# Mutating a minibinder against proteasome assembly chaperone 3

The target, proteasome assembly chaperone 3 from Cyclophyllidea: MEFPRIDKNSISLLDSSLKVDVVKMEFSNLIFVIISSNGKLGDMVLYEEQTTDAPGFSLSKKSSTYESRTILGCDRDGSHLLAKKIATDLKTNKKVLVSSTLAKPISYSDATEICKALTAPDAI

The starting binder, 67 residues long: SNFEITEDPDGYVRYEDPEDGVVIRARLDSPDGRDLDLQPISGDIESVDLSDFAAFLQHAAERARAN

The predicted pose of the binder on its target:
């Protein structure tokens, strides 16, 4: 069994009228997800826990939040929303790196189909 | 697509596509050789073929196993 394991699926997003490749690779420090409608990489968004001091009105001394930031390519709201949805549905405490070619925010139904592909056993 | 995968002296592999000016480096790092360190250096990543990028990461994994 070779490392990294690469799980690839192709699905149709009905509301967007797109066919996408959905790729997942798991590393020890992160899960790398690629969503591609054209066979190429898209912008890359990193979703990770950030530990910050709360502004001066918080009752807690520190807070941890999960934040997303674009590390490569264009900063697009749709990419951040998708990265958050994927990271949430993977139910992982690892960082999640998401490459997406989807320029516009997609519907909840299309995002759900992507997440099903990422969490399902290989299709038969 | 014209690209090259080469090995840097510091254990990184390097993806270069000079037509699009794309340079990306990657290494699988300690403690178990399975931590991804991905360094985007330059270029328009939207030009990078997914299959070429997958081969690039497999090369990084093979280099890490050889050490």
């Amino acid at each position: 069994m070779e490392f990294p394991r690469i799980d690839k699926n192709s699905i149709s997003l009905l509301d967007s009228s797109l066919k996408v490749d959905v790729v997942k690779m798991e590393f020890s420090n992160l899960i790398f997800v690629i969503i591609s409608s054209n066979g190429k990489l898209g912008d890359m968004v990193l979703y990770e826990e950030q530990t910050t001091d709360a502004p001066g009105f918080s009752l807690s001394k520190k807070s941890s939040t999960y934040e997303s930031r674009t590390i490569l390519g264009c900063d697009r709201d749709g990419s951040h929303l998708l990265a958050k949805k994927i990271a949430t549905d993977l139910k992982t405490n690892k960082k999640v790196l998401v490459s997406s070619t989807l320029a516009k925010p997609i519907s909840y139904s299309d995002a759900t189909e992507i997440c099903k592909a990422l969490t399902a056993p290989d299709a038969i | 697509s014209n690209f090259e995968i080469t090995e840097d002296p510091d254990g990184y592999v390097r993806y270069e596509d000079p037509e699009d000016g794309v340079v990306i480096r990657a290494r699988l790092d300690s403690p178990d050789g399975r931590d991804l360190d991905l360094q985007p250096i330059s270029g328009d990543i939207e030009s990078v073929d997914l299959s070429d990028f997958a081969a690039f990461l497999q090369h990084a994994a093979e280099r890490a196993r050889a050490n």

The site is a hydrophobic patch that includes target Met25, Phe27, Leu30, Phe32, Ile34 and Leu41. The binder's fourth strand runs beside target Ser28 and Asn29, the following loop meets target Gly39 to Gly42, and its helix crosses the patch toward target Phe3.

Computation, not experiment, underlies every structure and every effect on binding described here. Each mutant is made from, and compared with, the template, meaning the best binder so far.

## 1. Leu38Gln

Binder Leu38, in the fourth strand, rests against target Met44. The Leu38Gln substitution is predicted to reduce affinity sharply, and it is discarded. The mutant cannot be placed reliably on the target, possibly because a polar amide is costly to bury against a nonpolar surface.

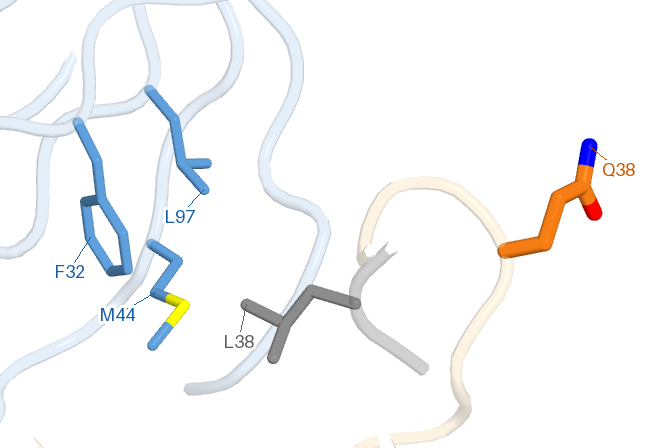
Leu38Gln, overlaid on the template's pose near target Phe32, Met44 and Leu97, with the old side chain gray, the new one orange and target residues blue. Each close-up shows one of several predicted models, with close polar atoms joined by dashes; the text goes by what most predictions agree on, which may be fewer bonds.

## 2. Arg34Ile + Asp35Tyr

In the same strand, Arg34 touches target Phe3 and pairs its backbone with target Ser28, while Asp35 touches target Asn29. Under these mutations, the interface is expected to become weaker, so the template stays. The contacts with target Ser28 and Asn29 survive, but binder positions 28 and 34 lose target Phe3, and binder Leu57 loses target Phe32. Isoleucine may lack arginine's reach, although either mutation could be responsible.

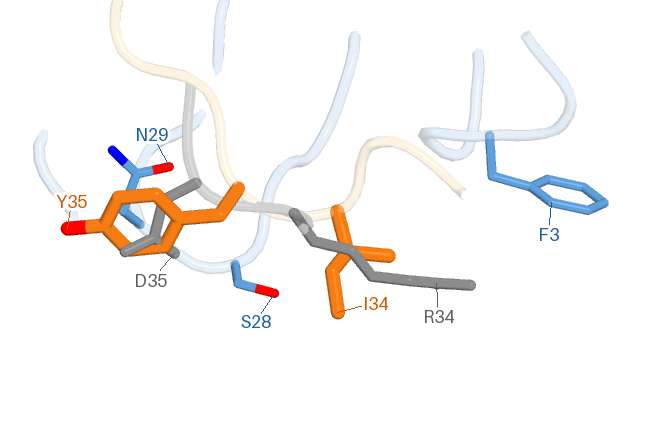
Arg34Ile + Asp35Tyr beside target Phe3, Ser28 and Asn29.

## 3. Asp32Gly + Glu46Asp + Leu50Arg

In the binder's loops, Asp32 hydrogen-bonds to target Ser28 and Glu46 forms a salt bridge with target Arg76. Helix residue Leu50 nestles among target Ile34, Ser36, Gly39 and Leu41. Upon mutation, the modelled complex forms far less readily, and the mutant is dropped. No dependable binding mode emerges. Burying a charge at position 50 is a plausible cause, though it is not tested alone.

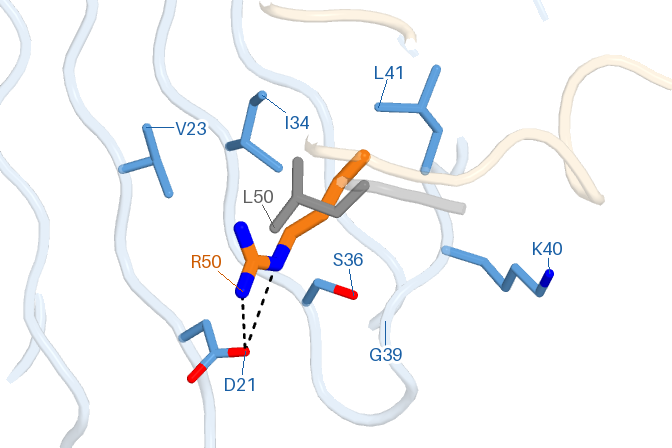
Leu50Arg among target Ile34, Ser36, Gly39 and Leu41.

## 4. Leu28Met + Asp35Lys + Leu36Tyr

Leu28, in the binder's third strand, touches target Phe3 and Phe27. Asp35 meets target Asn29, and Leu36 lies against target Phe27 and Leu30. Under these mutations, predicted affinity moves steeply downward, and none is kept. The mutant's position on the target is uncertain. Tyrosine may crowd the space that leucine fills, but the three effects cannot be separated.

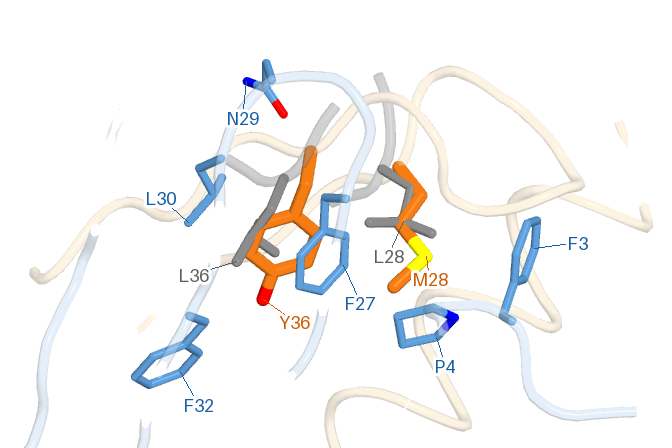
Leu36Tyr + Leu28Met near target Phe3, Phe27, Leu30 and Phe32.

## 5. Asp32Asn + Leu36Ile + Val48Thr

Binder Asp32 bonds to target Ser28, Leu36 contacts target Phe27 and Leu30, and loop residue Val48 holds target Leu41 through packing and a backbone hydrogen bond. Computed binding goes down greatly, leaving the template in place.

Ile36 and Thr48 retain their predecessors' partners, whereas Asn32 switches to a backbone bond with target Glu2 and binder Asp35 leaves target Asn29. Altered branching at position 36 or added polarity at 48 may be costly even when the neighbors stay the same.

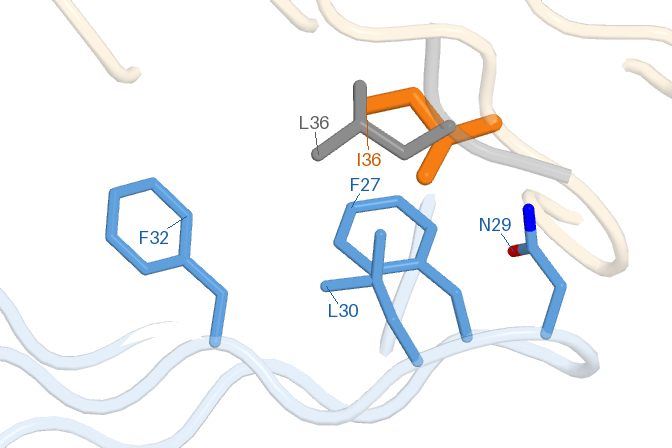
Leu36Ile beside target Phe27, Asn29, Leu30 and Phe32.

## 6. Phe53Val

Phe53 projects from the binder's helix onto target Phe32 and Leu41. The Phe53Val change does not appreciably alter predicted affinity, and the template keeps phenylalanine. Valine still reaches target Leu41 but not Phe32, suggesting that an aromatic ring is dispensable here.

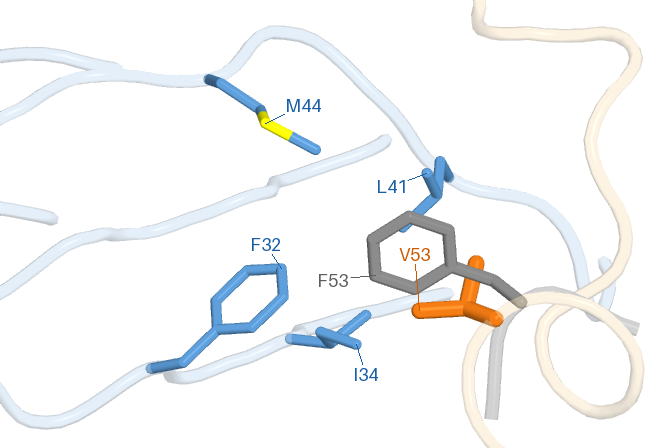
Phe53Val facing target Phe32, Ile34, Leu41 and Met44.

## 7. Leu36Met

Binder Leu36 sits against target Phe27 and Leu30, with its backbone bonded to target Asn29. The substitution greatly reduces modelled affinity and is rejected. Methionine keeps these contacts and adds target Phe32, and binder Glu46 gains target Gly42, but binder Leu28 and Ala61 both lose target Phe3. The longer, more flexible side chain may shift the way the binder sits, so that a local gain costs packing elsewhere.

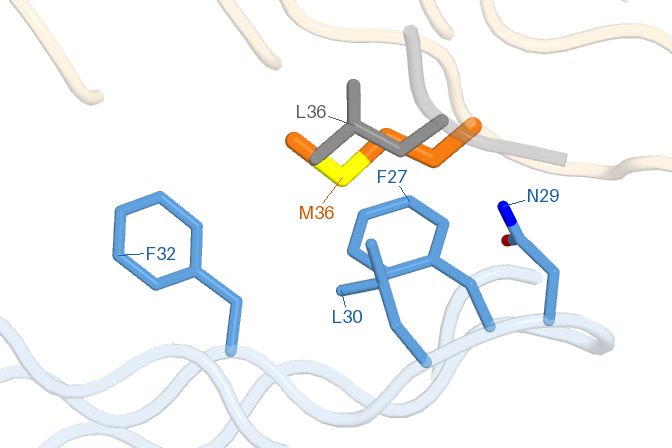
Leu36Met with target Phe27, Asn29, Leu30 and Phe32.

## 8. Glu46Ala

Glu46, in the loop before the binder's helix, pairs its charge with target Arg76. Under Glu46Ala, the interface is predicted to become stronger, and this mutant becomes the template.

The salt bridge disappears, as does the packing of binder Val48 against target Leu41. In exchange, Ala46 lies against target Gly42 and forms backbone hydrogen bonds with target Leu41 and Gly42. A small side chain probably lets the two backbones approach, which can be worth more than a salt bridge competing with water.

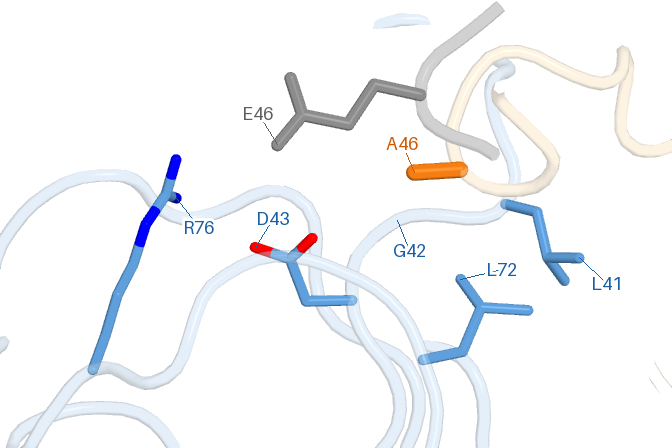
Glu46Ala near target Leu41, Gly42 and Arg76.

## 9. Leu28Tyr + Asp49Glu + Leu50Met

Binder Leu28 touches target Phe3 and Phe27, Asp49 forms a salt bridge with target Lys40, and Leu50 contacts target Ile34, Ser36 and Gly39 to Leu41. Upon mutation, the complex is expected to form much less readily, so the template stands.

Tyr28 loses target Phe3, and Glu49 touches target Lys40 without the salt bridge. Met50 trades packing on the target loop for target Asp21 and Val23. Binder Asp32, Arg34 and Leu38 also lose contacts. Together, the larger side chains may unsettle a close fit.

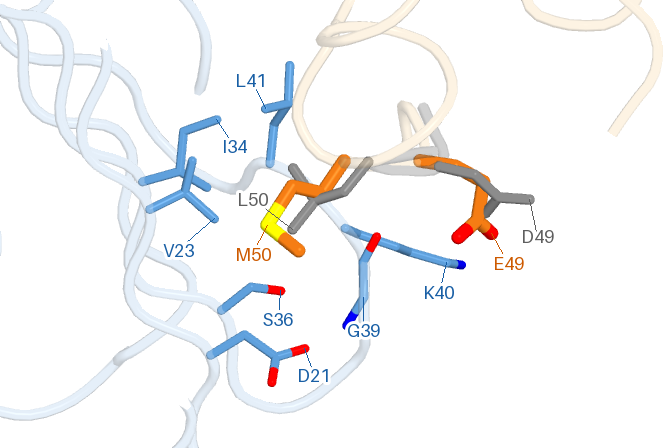
Leu50Met + Asp49Glu near target Asp21, Val23, Ile34 and Lys40.

## 10. Ile24Leu + Ser30Gly

Neither Ile24, in the binder's third strand, nor loop residue Ser30 touches the target consistently. Under this pair, computed affinity moves upward, and both mutations enter the template. The new residues make no lasting target contact either, so contacts do not explain the gain. An effect on the binder's own packing or loop shape is possible.

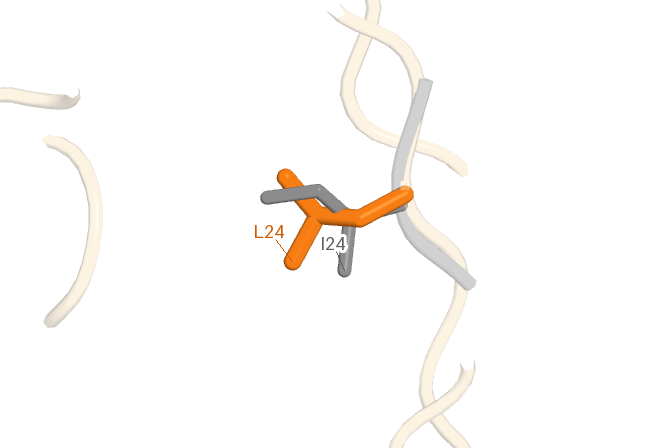
Ile24Leu, with no target residue near enough to be drawn.

## 11. Ile45Pro

In the current template, loop residue Ile45 leans on target Leu72. With proline here, predicted binding stays about level, and isoleucine is retained. Pro45 touches target Leu41, Gly42, Leu72 and Gly73. Binder Leu38 and Asp49 also gain packing, while Ala61 loses target Phe3. The loop seems to tolerate a rigid ring without profiting from the extra contacts.

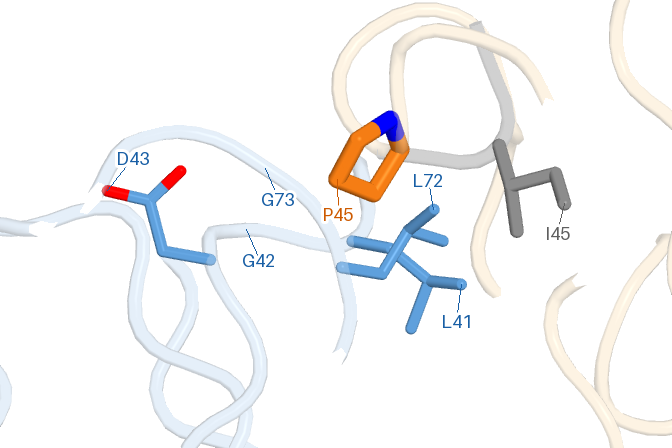
Ile45Pro beside target Leu41, Gly42, Leu72 and Gly73.

## 12. Ala46Asp

Binder Ala46 makes backbone hydrogen bonds with target Leu41 and Gly42. The Ala46Asp substitution reduces predicted affinity and is not kept. Aspartate loses those bonds and only grazes target Lys40 and Leu41. Binder Ile45 gains target Leu41 and Met44, but Ala61 loses target Phe3. Like glutamate, aspartate appears to hinder the close approach of the backbones.

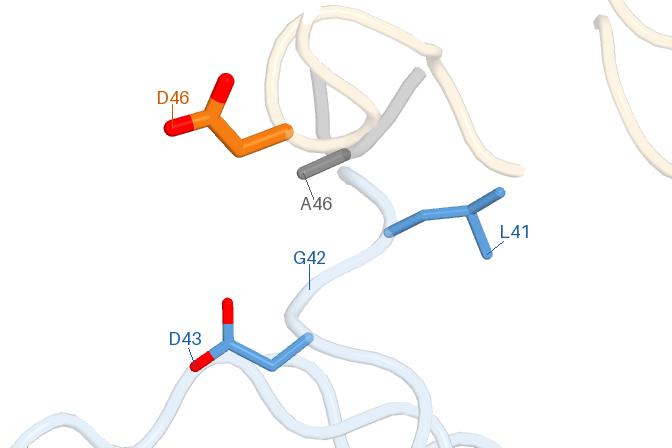
Ala46Asp next to target Leu41, Gly42 and Asp43.

## 13. Glu16Thr

Glu16, in the binder's second strand, has no persistent partner on the target. Under Glu16Thr, the modelled interface becomes neither clearly stronger nor weaker, and the template is unchanged. Threonine generally suits strands, but it too makes no stable target contact, which may be why it matters little.

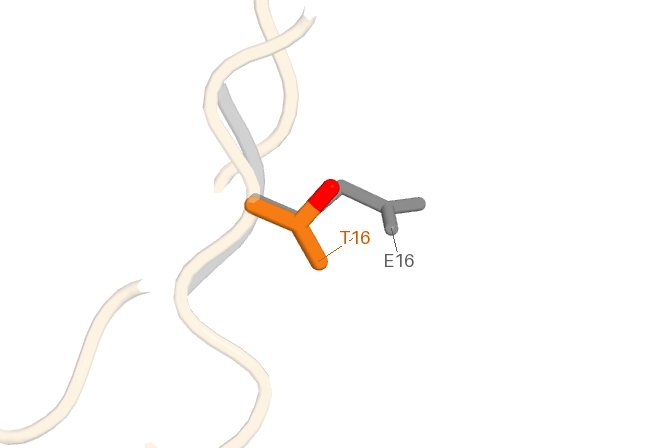
Glu16Thr, with no target residue within drawing distance.

## 14. Leu28Asp + Ala46Tyr + Arg65Lys

Binder Leu28 contacts target Phe3 and Phe27, Ala46 bonds to target Leu41 and Gly42, and helix residue Arg65 hydrogen-bonds to the backbone of target Phe3. Upon mutation, the complex is predicted to form far less readily, and the mutant is set aside.

Asp28 merely brushes target Phe27, as Lys65 does target Phe3. Tyr46 bonds to target Asp43 and Cys74 but gives up the backbone pairing. That loss, a charge beside aromatic rings and the missing arginine bond could each contribute.

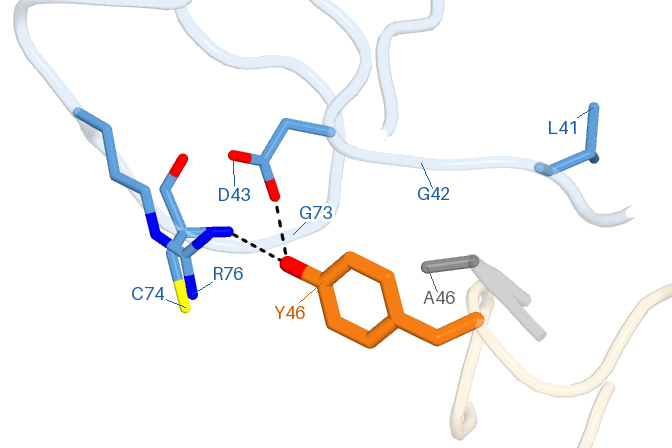
Ala46Tyr near target Gly42, Asp43, Cys74 and Arg76.

## 15. Leu50Arg + Phe53Glu + Ala61Leu

Along the binder's helix, Leu50 covers target Ile34, Ser36 and the adjoining loop, Phe53 touches target Phe32, Ile34 and Leu41, and Ala61 meets target Phe3. Under these mutations, expected affinity moves far downward, so the template stays. No credible arrangement of the complex is found. Two charges facing a hydrophobic patch are the likely obstacle, though added bulk at position 61 may also matter.

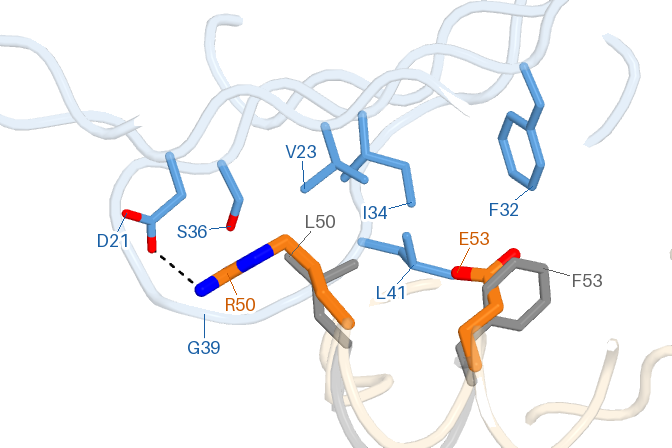
Leu50Arg + Phe53Glu opposite target Val23, Phe32, Ile34 and Leu41.

## 16. Ser42Ala + Phe53Met + His59Arg

Binder Phe53 lies on target Phe32, Ile34 and Leu41, whereas Ser42 in the fourth strand and His59 in the helix have no regular target contact. Predicted binding goes up, and all three mutations join the template.

Met53 keeps target Phe32 and Leu41, while Ala42 and Arg59 remain unengaged. Binder Leu57 gains target Phe32, although Leu38 loses target Met44 and Leu50 loses target Ser36 and Lys40. Flexible methionine may let the helix settle differently, but the gain belongs to the three mutations together.

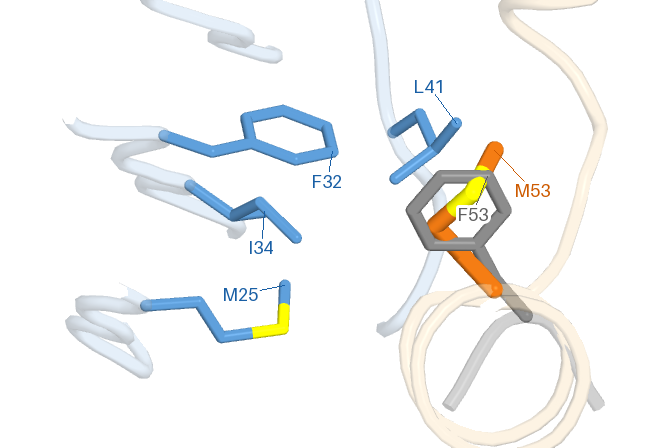
Phe53Met among target Met25, Phe32, Ile34 and Leu41.

## 17. Ala46Val + Leu57Met

Binder Ala46 pairs with the backbone of target Leu41 and Gly42, and helix residue Leu57 rests on target Met25 and Phe32. The double change decreases the binder's computed affinity and is discarded. Met57 keeps the same partners, while Val46 touches target Leu41 and Leu72 but lacks the backbone bonds. This fits a need for small size at position 46, although Met57 may share the cost.

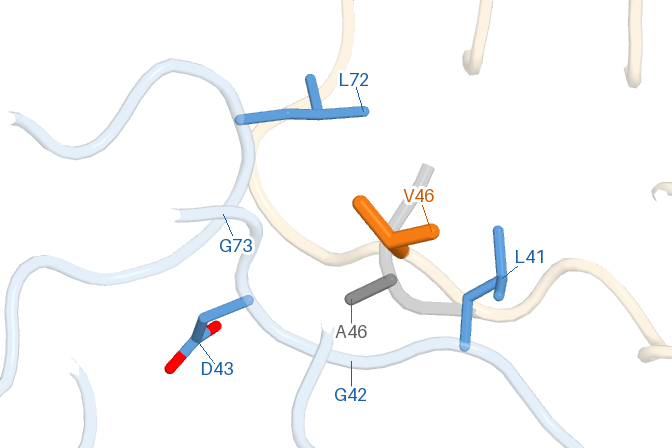
Ala46Val beside target Leu41, Gly42 and Leu72.

## 18. Asp35Ser + Leu36Phe

Binder Asp35 touches target Asn29, and Leu36 fits against target Phe27 and Leu30. These substitutions are predicted to reduce affinity severely, and neither is kept. Both positions hold their partners, and Phe36 adds target Phe32. Binder Leu38 and Leu50 regain contacts, while Val48 loses its packing on target Leu41. These shifts do not readily explain so large a loss, although the ring may fit poorly in leucine's place.

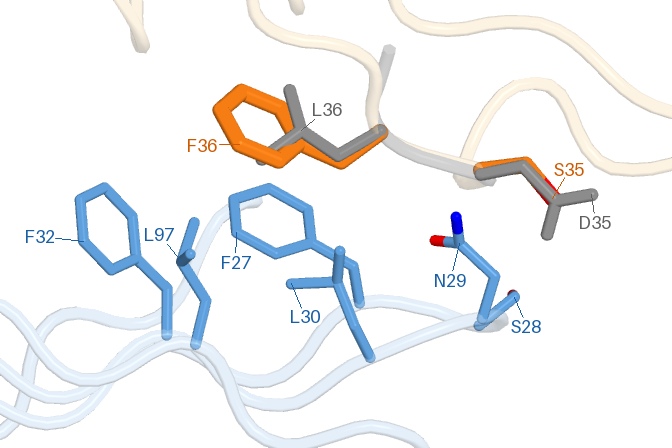
Leu36Phe + Asp35Ser near target Phe27, Asn29, Leu30 and Phe32.

## The resulting binder and what the target favors

The best design is mutant 16: SNFEITEDPDGYVRYEDPEDGVVLRARLDGPDGRDLDLQPIAGDIASVDLSDMAAFLQRAAERARAN

It carries Ile24Leu + Ser30Gly + Ser42Ala + Glu46Ala + Phe53Met + His59Arg. Its interface is modelled with confidence, and its predicted binding is far better than that of the starting binder.

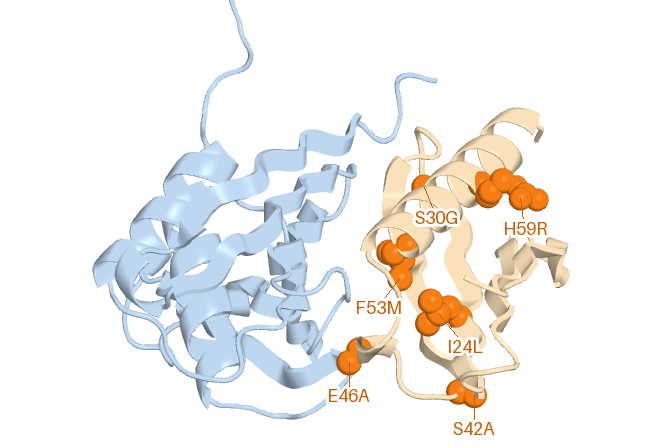
The whole final complex, with the target pale blue, the binder pale orange and side chains that differ from the start as orange spheres.

The predictions favor a hydrophobic face secured by backbone hydrogen bonds. Binder Leu28, Leu36 and Ala61 cover target Phe3, Phe27 and Leu30, while binder Leu50, Met53 and Leu57 cover target Met25, Phe32, Ile34 and Leu41. The backbone at binder positions 34 and 36 bonds to target Ser28 and Asn29, and at 46, 48 and 50 to the target loop from Gly39 to Gly42. Binder Asp32, Asp49 and Arg65 add polar links to target Ser28, Lys40 and Phe3, respectively.

Single mutations support leucine at binder positions 36 and 38, even though Leu38 ends without a steady target contact, and alanine at 46, even at the price of a salt bridge. The case for leucine at 28 and 50 rests on combined mutations, while positions 45 and 53 accept other nonpolar shapes. The predictions argue against charged or polar groups on the hydrophobic face, a reshaped side chain at 36, and anything at 46 large enough to keep the two backbones apart.